# Mutating a minibinder against a lipocalin-like protein

The target is a lipocalin-like domain-containing protein from Gammaproteobacteria, possibly a single domain of it.

Target sequence: MSEKIDDFRFVHVSNTYSQNAEGQLVSQVNMKSETDMAVYGEVWSTLTFLQNYETPDAESGEVSFAGEAFHSDGTKTIGFQKGTWKKAGNHVWELEMVGKDSREGDLKTVSRISLETLIWEGSVFRL

Starting binder, 69 residues: KKTTVIEAEKNGYAYFFIYDSLGKKAKVYVKEITEENKENITFLGSPKDSYKVDSLEEFEELAKEYLSQ

Computed backbone of the complex, before any changes:
């Protein structure tokens, strides 16, 4: 049973695009906390999506997260997650990722990101 | 480990109590339960209250007292 430990709402900062050795589009979507998170404070992060040239309208794919939390006491937390995205509407994707951070250990996130709003929001669960 | 969470509902409100055992700080988030949000209540923004709390036992007592009104 997973315990929810936080909720988040991130706003969009910028995107960076490249092509990897496998020929996939690498989309790096930089996001930051809109307001401080309860556990993590101010978070700056990158979501990385991999997309295949041959299937731009794929229903699902891989996503990863790398991020850094800045706490009010001056300490930091580093976190990494991997998982999947799936289409959930017109330019809306649901994400499910598992990973870990240097503060709380193993975790899972369930979230959604929208191009219409430029918002990534979800919840953090301890594993 | 560092964070302990207590969730509760009372009198049409949802409560989210968070204890940071290393920082010795508890935060309380409160949200009115509505037809729109009752299936997915989230606690964003600033906490309603914050307290210096030295132990898990003190945190549990804080949550109990907060919910008792």
């Amino acid at each position: 049973m997973s315990e929810k430990i936080d909720d988040f709402r991130f706003v969009h900062v910028s995107n960076t695009y490249s092509q990897n050795a496998e020929g996939q589009l690498v989309s790096q979507v930089n996001m930051k906390s809109e307001t401080d998170m309860a556990v993590y404070g101010e978070v700056w992060s990158t979501l990385t999506f991999l997309q295949n040239y041959e299937t731009p309208d794929a229903e699902s794919g891989e996503v990863s997260f790398a991020g850094e939390a800045f706490h009010s006491d001056g300490t930091k937390t580093i976190g990494f997650q991997k998982g999947t995205w799936k289409k959930a509407g017109n330019h809306v994707w649901e994400l499910e990722m598992v990973g870990k951070d240097s503060r709380e250990g193993d975790l899972k996130t369930v979230s959604r990101i929208s191009l219409e709003t430029l918002i990534w929001e979800g919840s953090v669960f301890r594993l | 480990k560092k964070t302990t969470v207590i969730e509760a509902e009372k009198n049409g409100y949802a409560y989210f109590f968070i204890y940071d055992s290393l920082g010795k700080k508890a935060k309380v988030y409160v949200k009115e339960i509505t037809e729109e949000n009752k299936e997915n209540i989230t606690f964003l923004g600033s906490p309603k209250d914050s307290y210096k709390v030295d132990s898990l036992e003190e945190f549990e007592e804080l949550a109990k007292e907060y919910l008792s009104q």

The site comprised the target's strand residues Glu3 to Arg9, Glu104, Glu121 to Ser123 and Arg126, and its loop residues Thr35 to Val39, Ser72 and Arg103. All structures and binding outcomes here were predicted by computer, and none was measured.

Each round mutated the current lead, the best design so far, and was compared with it. Residues belong to the binder unless identified as the target's.

## Round 1: p.Lys1Arg/p.Thr3Gln

Lys1, in a loop, grazed target Arg126. Thr3, in the first strand, hydrogen-bonded to target Glu104 and, through the backbone, to target Arg126. The predicted result was a large setback. No reliable pose emerged, and the blame could not be divided between the mutations.

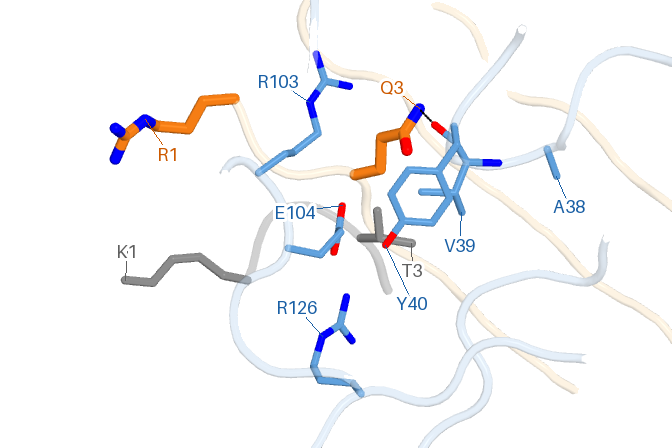
Mutations p.Lys1Arg/p.Thr3Gln near target Arg103, Glu104 and Arg126, with old side chains gray, new ones orange and target residues blue. These views use one predicted model apiece and draw its polar contacts as dashes; the text goes by what most predictions agree on, which may be fewer bonds.

## Round 2: p.Val5Asp/p.Glu7Tyr/p.Phe16Val

Val5 and Phe16, in the first and second strands, packed against target Ile5, while Glu7 brushed target Lys4. With these mutations, the modelled interaction was severely undermined. The binder could not be placed confidently, perhaps because a charge and a smaller side chain spoiled the hydrophobic packing.

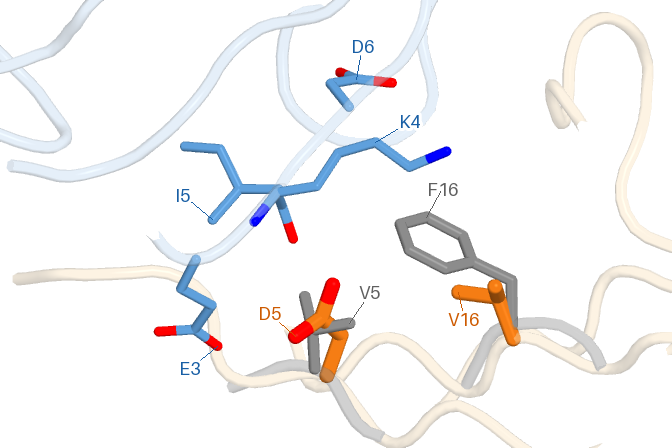
Mutations p.Val5Asp/p.Phe16Val, laid onto the earlier pose, near target Lys4, Ile5 and Asp6.

## Round 3: p.Asn40Tyr

Asn40 sat in a loop without steady target contact. Tyrosine here greatly impaired predicted binding. The pose became uncertain, which the contacts did not explain.

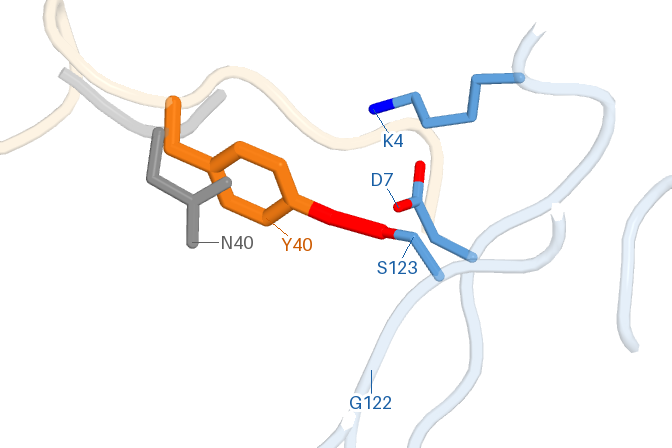
Mutation p.Asn40Tyr near target Lys4, Asp7 and Ser123.

## Round 4: p.Glu7Ile

Glu7, in the first strand, only skimmed target Lys4. With isoleucine, the binder was predicted to be neither tighter nor weaker. Ile7 stayed similarly peripheral, although Gly45 lost its backbone hydrogen bond to target Thr35. The mutation was not kept.

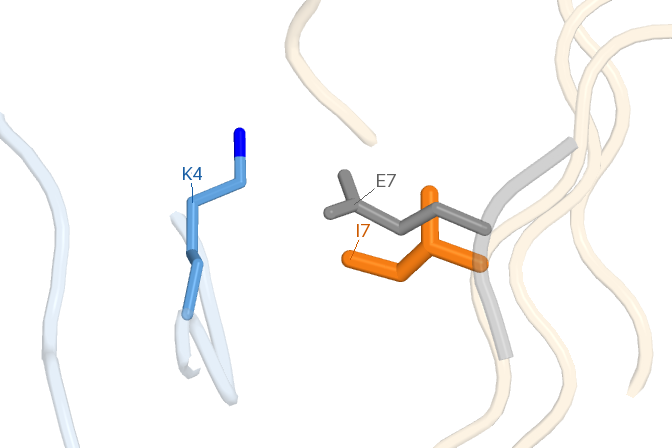
Mutation p.Glu7Ile beside target Lys4.

## Round 5: p.Lys1Met/p.Lys27Ile

Lys1 lay at the edge of target Arg126, and Lys27, in the third strand, hydrogen-bonded to the backbone of target Ala38. The computed verdict was a major setback. No dependable pose remained. Isoleucine cannot donate that bond, but neither mutation was isolated on this lead.

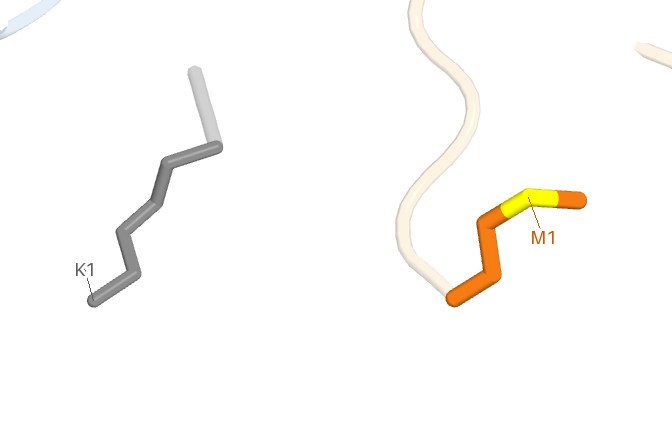
Mutation p.Lys1Met, laid onto the earlier pose, with no target residue close enough to draw.

## Round 6: p.Phe43Trp

Phe43, in a loop, made a backbone hydrogen bond to target Asp7. Tryptophan undermined the predicted interaction. That bond survived, but the one from Gly45 to target Thr35 vanished, so the larger ring may have nudged the loop.

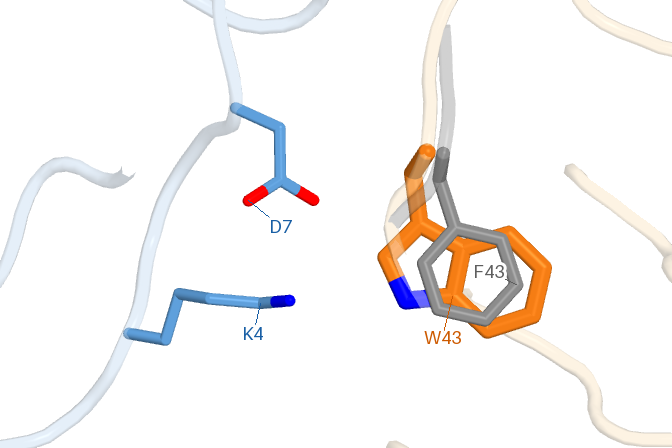
Mutation p.Phe43Trp near target Lys4 and Asp7.

## Round 7: p.Lys2Asn/p.Thr42Leu/p.Leu44Thr

All three sat in loops. Lys2 pressed against the like-charged target Arg103, Thr42 against target Asp7, and Leu44 against target Asp7, Phe8 and Arg9. Together the mutations improved predicted binding, and this variant became the current lead.

Asn2 hydrogen-bonded with target Arg103, Leu42 extended to target Glu121 and Gly122, and Thr44 kept the old contacts. Elsewhere, Lys1 gained a salt bridge with target Glu3, and Phe16 shifted from target Ile5 to Asp6. Reduced repulsion and broader packing plausibly both helped.

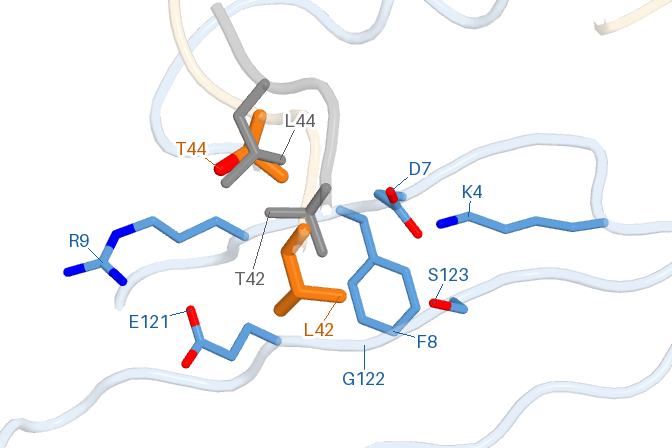
Mutations p.Thr42Leu/p.Leu44Thr near target Asp7, Phe8, Arg9, Glu121 and Gly122.

## Round 8: p.Leu42Thr

Leu42 rested on target Asp7, Glu121 and Gly122. Restoring threonine gave a much weaker predicted binder. Thr42 reached only target Asp7, and the Lys1 salt bridge disappeared. This isolated position 42, suggesting that leucine's longer hydrophobic side chain mattered in this lead.

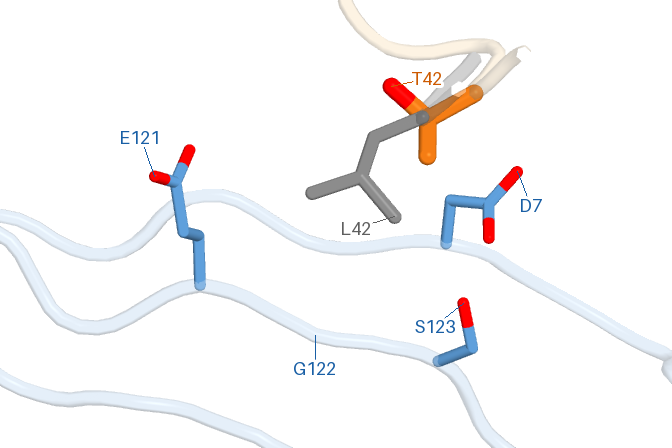
Mutation p.Leu42Thr near target Asp7, Glu121 and Gly122.

## Round 9: p.Ser46Asn

Ser46, a loop residue, had no lasting contact with the target. The prediction for asparagine was an improvement, and it joined the current lead. Asn46 only brushed target Thr35, too little to explain the gain.

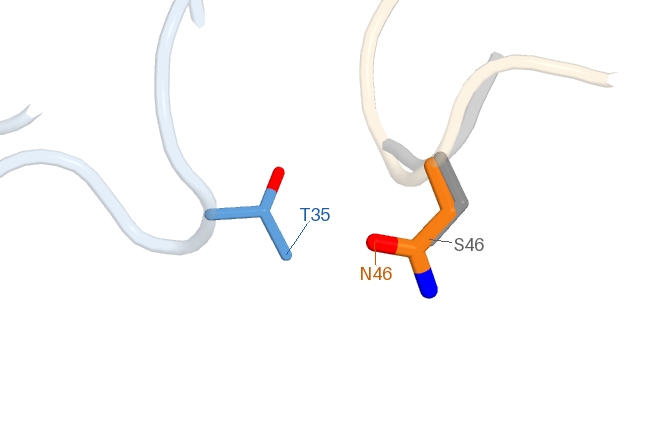
Mutation p.Ser46Asn beside target Thr35.

## Round 10: p.Phe16Gln

Phe16 now packed against target Lys4 and Asp6. Glutamine sharply undermined the modelled interaction. Gln16 merely grazed target Lys4, Asp6 and Asp7, while Glu7 came close to target Asp7. Lost packing together with repulsion between these acids was a likely cause.

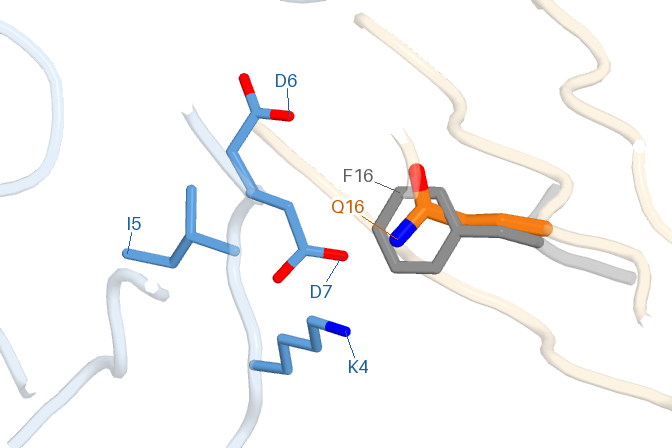
Mutation p.Phe16Gln near target Lys4, Asp6 and Asp7.

## Round 11: p.Thr3His

Thr3 packed on target Val39 and hydrogen-bonded to target Arg103, Glu104 and Arg126. Histidine impaired computed binding. Both position 3 and Asn2 lost their hydrogen bonds to target Arg103, and Val5 left target Ile5. The ring probably fitted less well than the compact threonine.

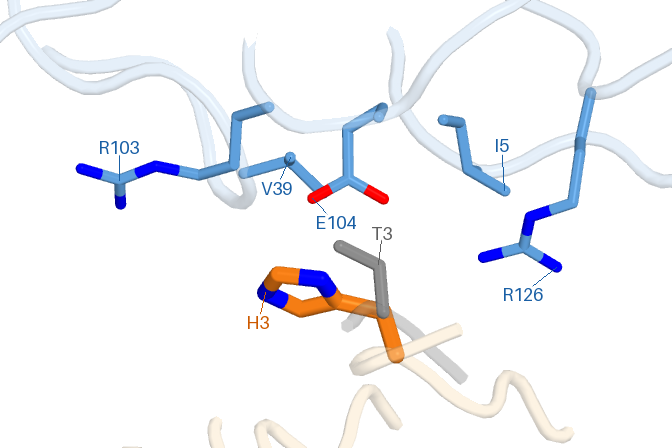
Mutation p.Thr3His near target Val39, Arg103, Glu104 and Arg126.

## Round 12: p.Glu7Ile

Glu7 still made only glancing contact with target Lys4. On this lead, isoleucine produced a weaker predicted binder. Ile7 had no steady contact, and Phe16 lost its packing on target Lys4 and Asp6, which may have outweighed new packing by Leu22 and Phe43.

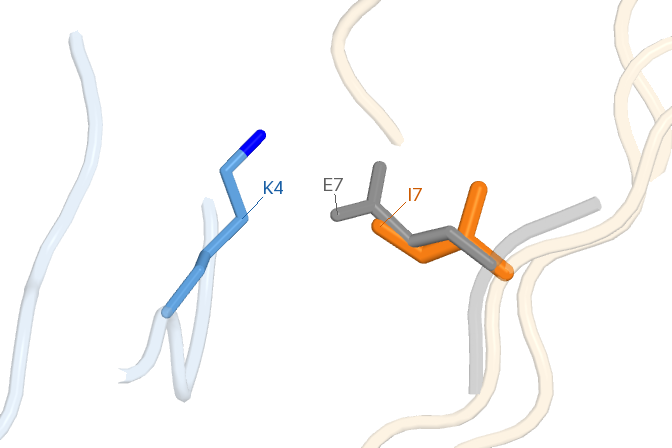
Mutation p.Glu7Ile near target Lys4.

## Round 13: p.Lys1Arg/p.Phe16Gln/p.Asn40Tyr

Lys1 packed against the like-charged target Arg126, Phe16 lay on target Lys4 and Asp6, and Asn40 had no steady partner. The modelled outcome was a large setback. Arg1 formed a salt bridge with target Glu3, but Gln16 made only faint contact and Tyr40 nothing steady. Glu7 again approached target Asp7, possibly repeating the problem of round 10.

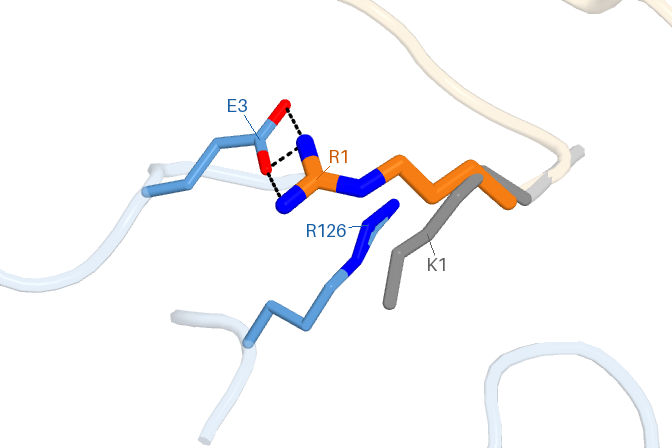
Mutation p.Lys1Arg near target Glu3 and Arg126.

## Round 14: p.Glu7Ile/p.Phe16Gln

Glu7 skimmed target Lys4, while Phe16 packed on target Lys4 and Asp6. With both mutations, the predicted interaction was strengthened, and the pair entered the current lead.

Gln16 hydrogen-bonded to target Lys4, which Ile7 only brushed. Val5 gained packing on target Lys4, and Ile18 on target Asp6. Each mutation alone had harmed the same lead. Removing the charge at position 7 probably let glutamine settle without bringing acids together.

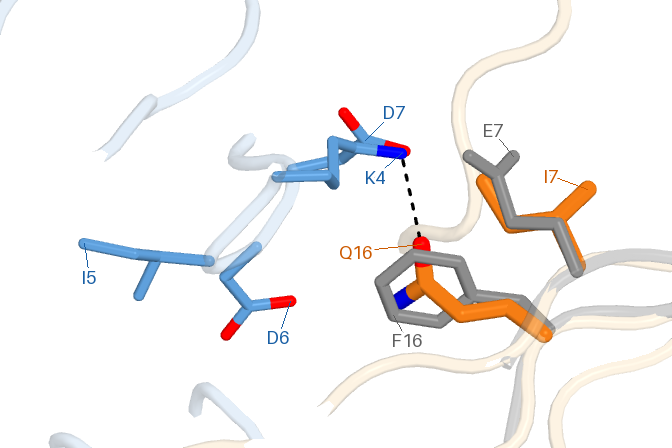
Mutations p.Glu7Ile/p.Phe16Gln near target Lys4, Asp6 and Asp7.

## Round 15: p.Lys1Asp/p.Gln16Arg/p.Lys27Tyr

Lys1 formed a salt bridge with target Glu3, Gln16 bonded to target Lys4, and Lys27 packed on target Ala38. These mutations severely impaired predicted binding. No trustworthy pose was found. Asp1 and Arg16 could each have faced a like charge, although neither was tested alone.

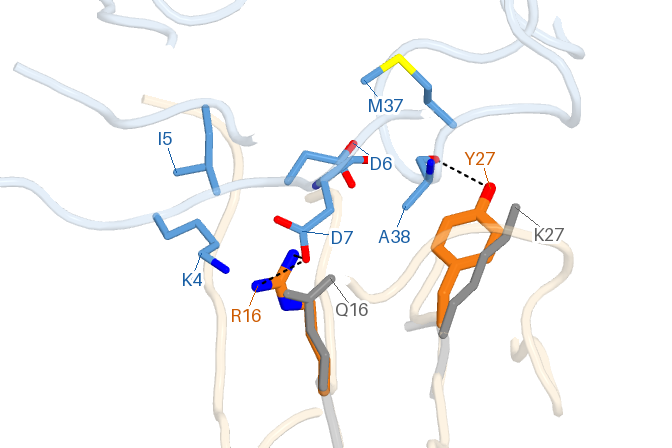
Mutations p.Gln16Arg/p.Lys27Tyr near target Lys4, Asp6 and Ala38.

## Round 16: p.Phe43Arg/p.Asn46Leu

Phe43 held its backbone bond to target Asp7, and Asn46 lightly touched target Thr35. The variant was predicted to bind far more weakly. Its placement was unreliable, and the old contacts offered no clear reason.

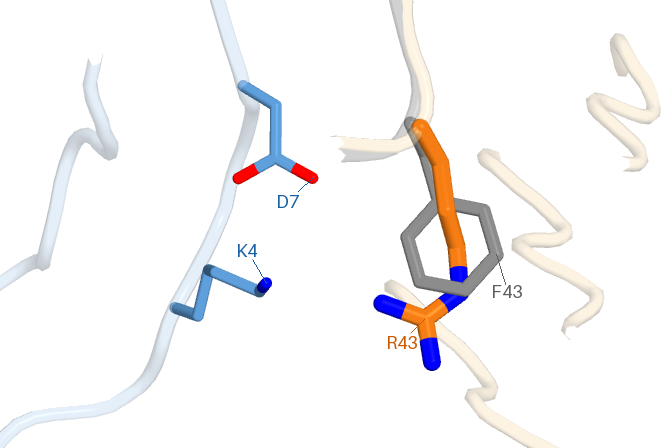
Mutation p.Phe43Arg near target Lys4 and Asp7.

## Round 17: p.Asn2Gln/p.Lys25His/p.Tyr29Lys

Asn2 hydrogen-bonded with target Arg103. In the third strand, Lys25 grazed target Ala38 and Ser72, and Tyr29 packed on target Ala38. The computed result was a severe setback. The pose was unresolved, perhaps because glutamine's extra length or the loss of the aromatic ring disturbed these contacts.

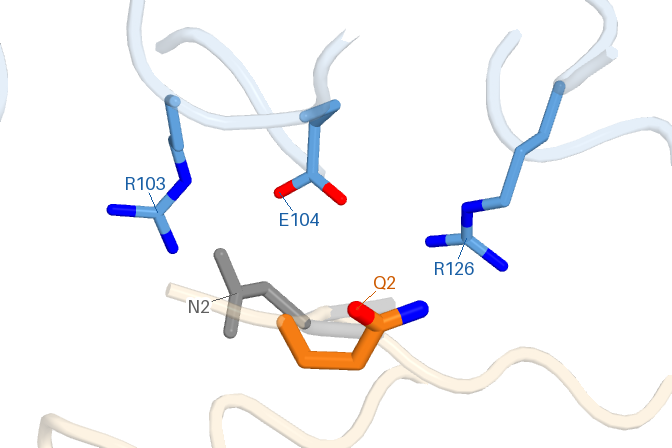
Mutation p.Asn2Gln near target Arg103, Glu104 and Arg126.

## Round 18: p.Asp20Val/p.Leu42Gln

Asp20, in the second strand, packed on target Val39 and formed a salt bridge with target Arg103. Leu42 covered target Asp7, Glu121 and Gly122. The mutations badly undermined the predicted interaction. The binder adopted a different pose, with Val20 on target Ala38 and Val39, and Gln42 on target Phe125. Losing both a charge pair and a hydrophobic contact may have released the original arrangement.

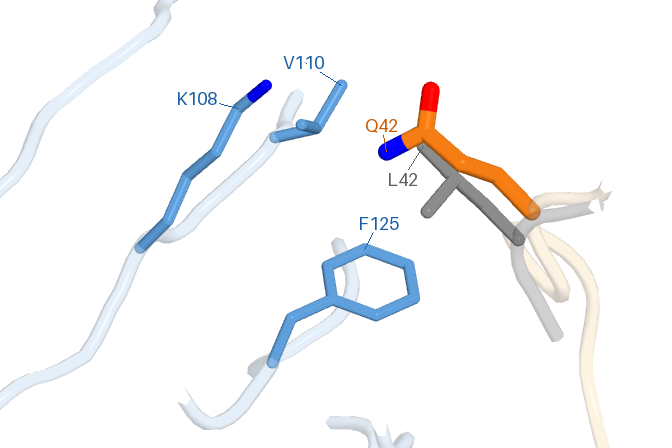
Mutation p.Leu42Gln, with the old binder laid onto the new pose, near target Lys108, Val110 and Phe125.

## Round 19: p.Lys27Ile

Lys27 packed against target Ala38. Isoleucine left predicted binding about the same and was not kept. Ile27 retained the packing, suggesting that the charge was dispensable in this lead. Lys25 gained a hydrogen bond to the backbone of target Ala38, while Ile18 lost packing on target Asp6 and Val39.

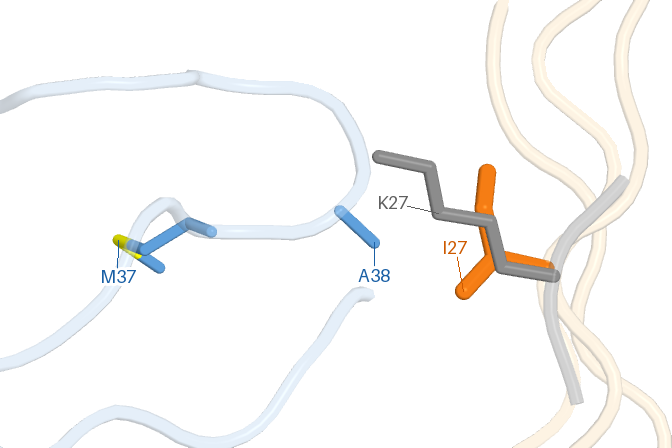
Mutation p.Lys27Ile near target Met37 and Ala38.

## The final design

The best design came from round 14 and carried p.Lys2Asn/p.Glu7Ile/p.Phe16Gln/p.Thr42Leu/p.Leu44Thr/p.Ser46Asn. Its predicted binding was far better than that of the start, and its interface was modelled with confidence.

Final sequence: KNTTVIIAEKNGYAYQFIYDSLGKKAKVYVKEITEENKENILFTGNPKDSYKVDSLEEFEELAKEYLSQ

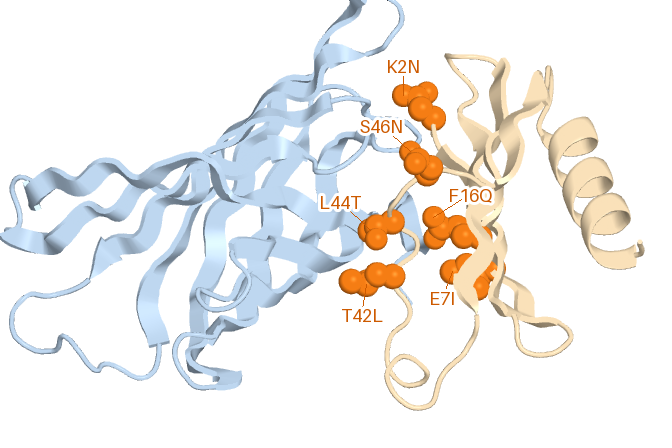
The whole final complex, with the target pale blue, the binder pale orange and side chains that differ from the start as orange spheres.

## What this target wants from a binder

Around target Arg103 and Glu104, the predictions favored neutral hydrogen-bonding residues, Asn2 and the compact Thr3, with acidic Asp20 supplying a salt bridge. Lys1 paired with target Glu3. Val5, Ile18, Lys27 and Tyr29 provided packing around target Ile5, Ala38 and Val39, though most were never varied alone.

Along target Lys4 to Arg9, the predictions favored polar Gln16 only when paired with uncharged Ile7. They also favored hydrophobic Leu42 reaching target Glu121 and Gly122, followed by Phe43, Thr44, Gly45 and Asn46 in a loop that made backbone bonds to target Asp7 and Thr35.

They disfavored histidine at position 3, tyrosine at 40, threonine at 42, tryptophan at 43, and Gln16 alongside Glu7. Because a mutation's predicted effect could reverse with its neighbors, positions 7 and 16 were best judged together.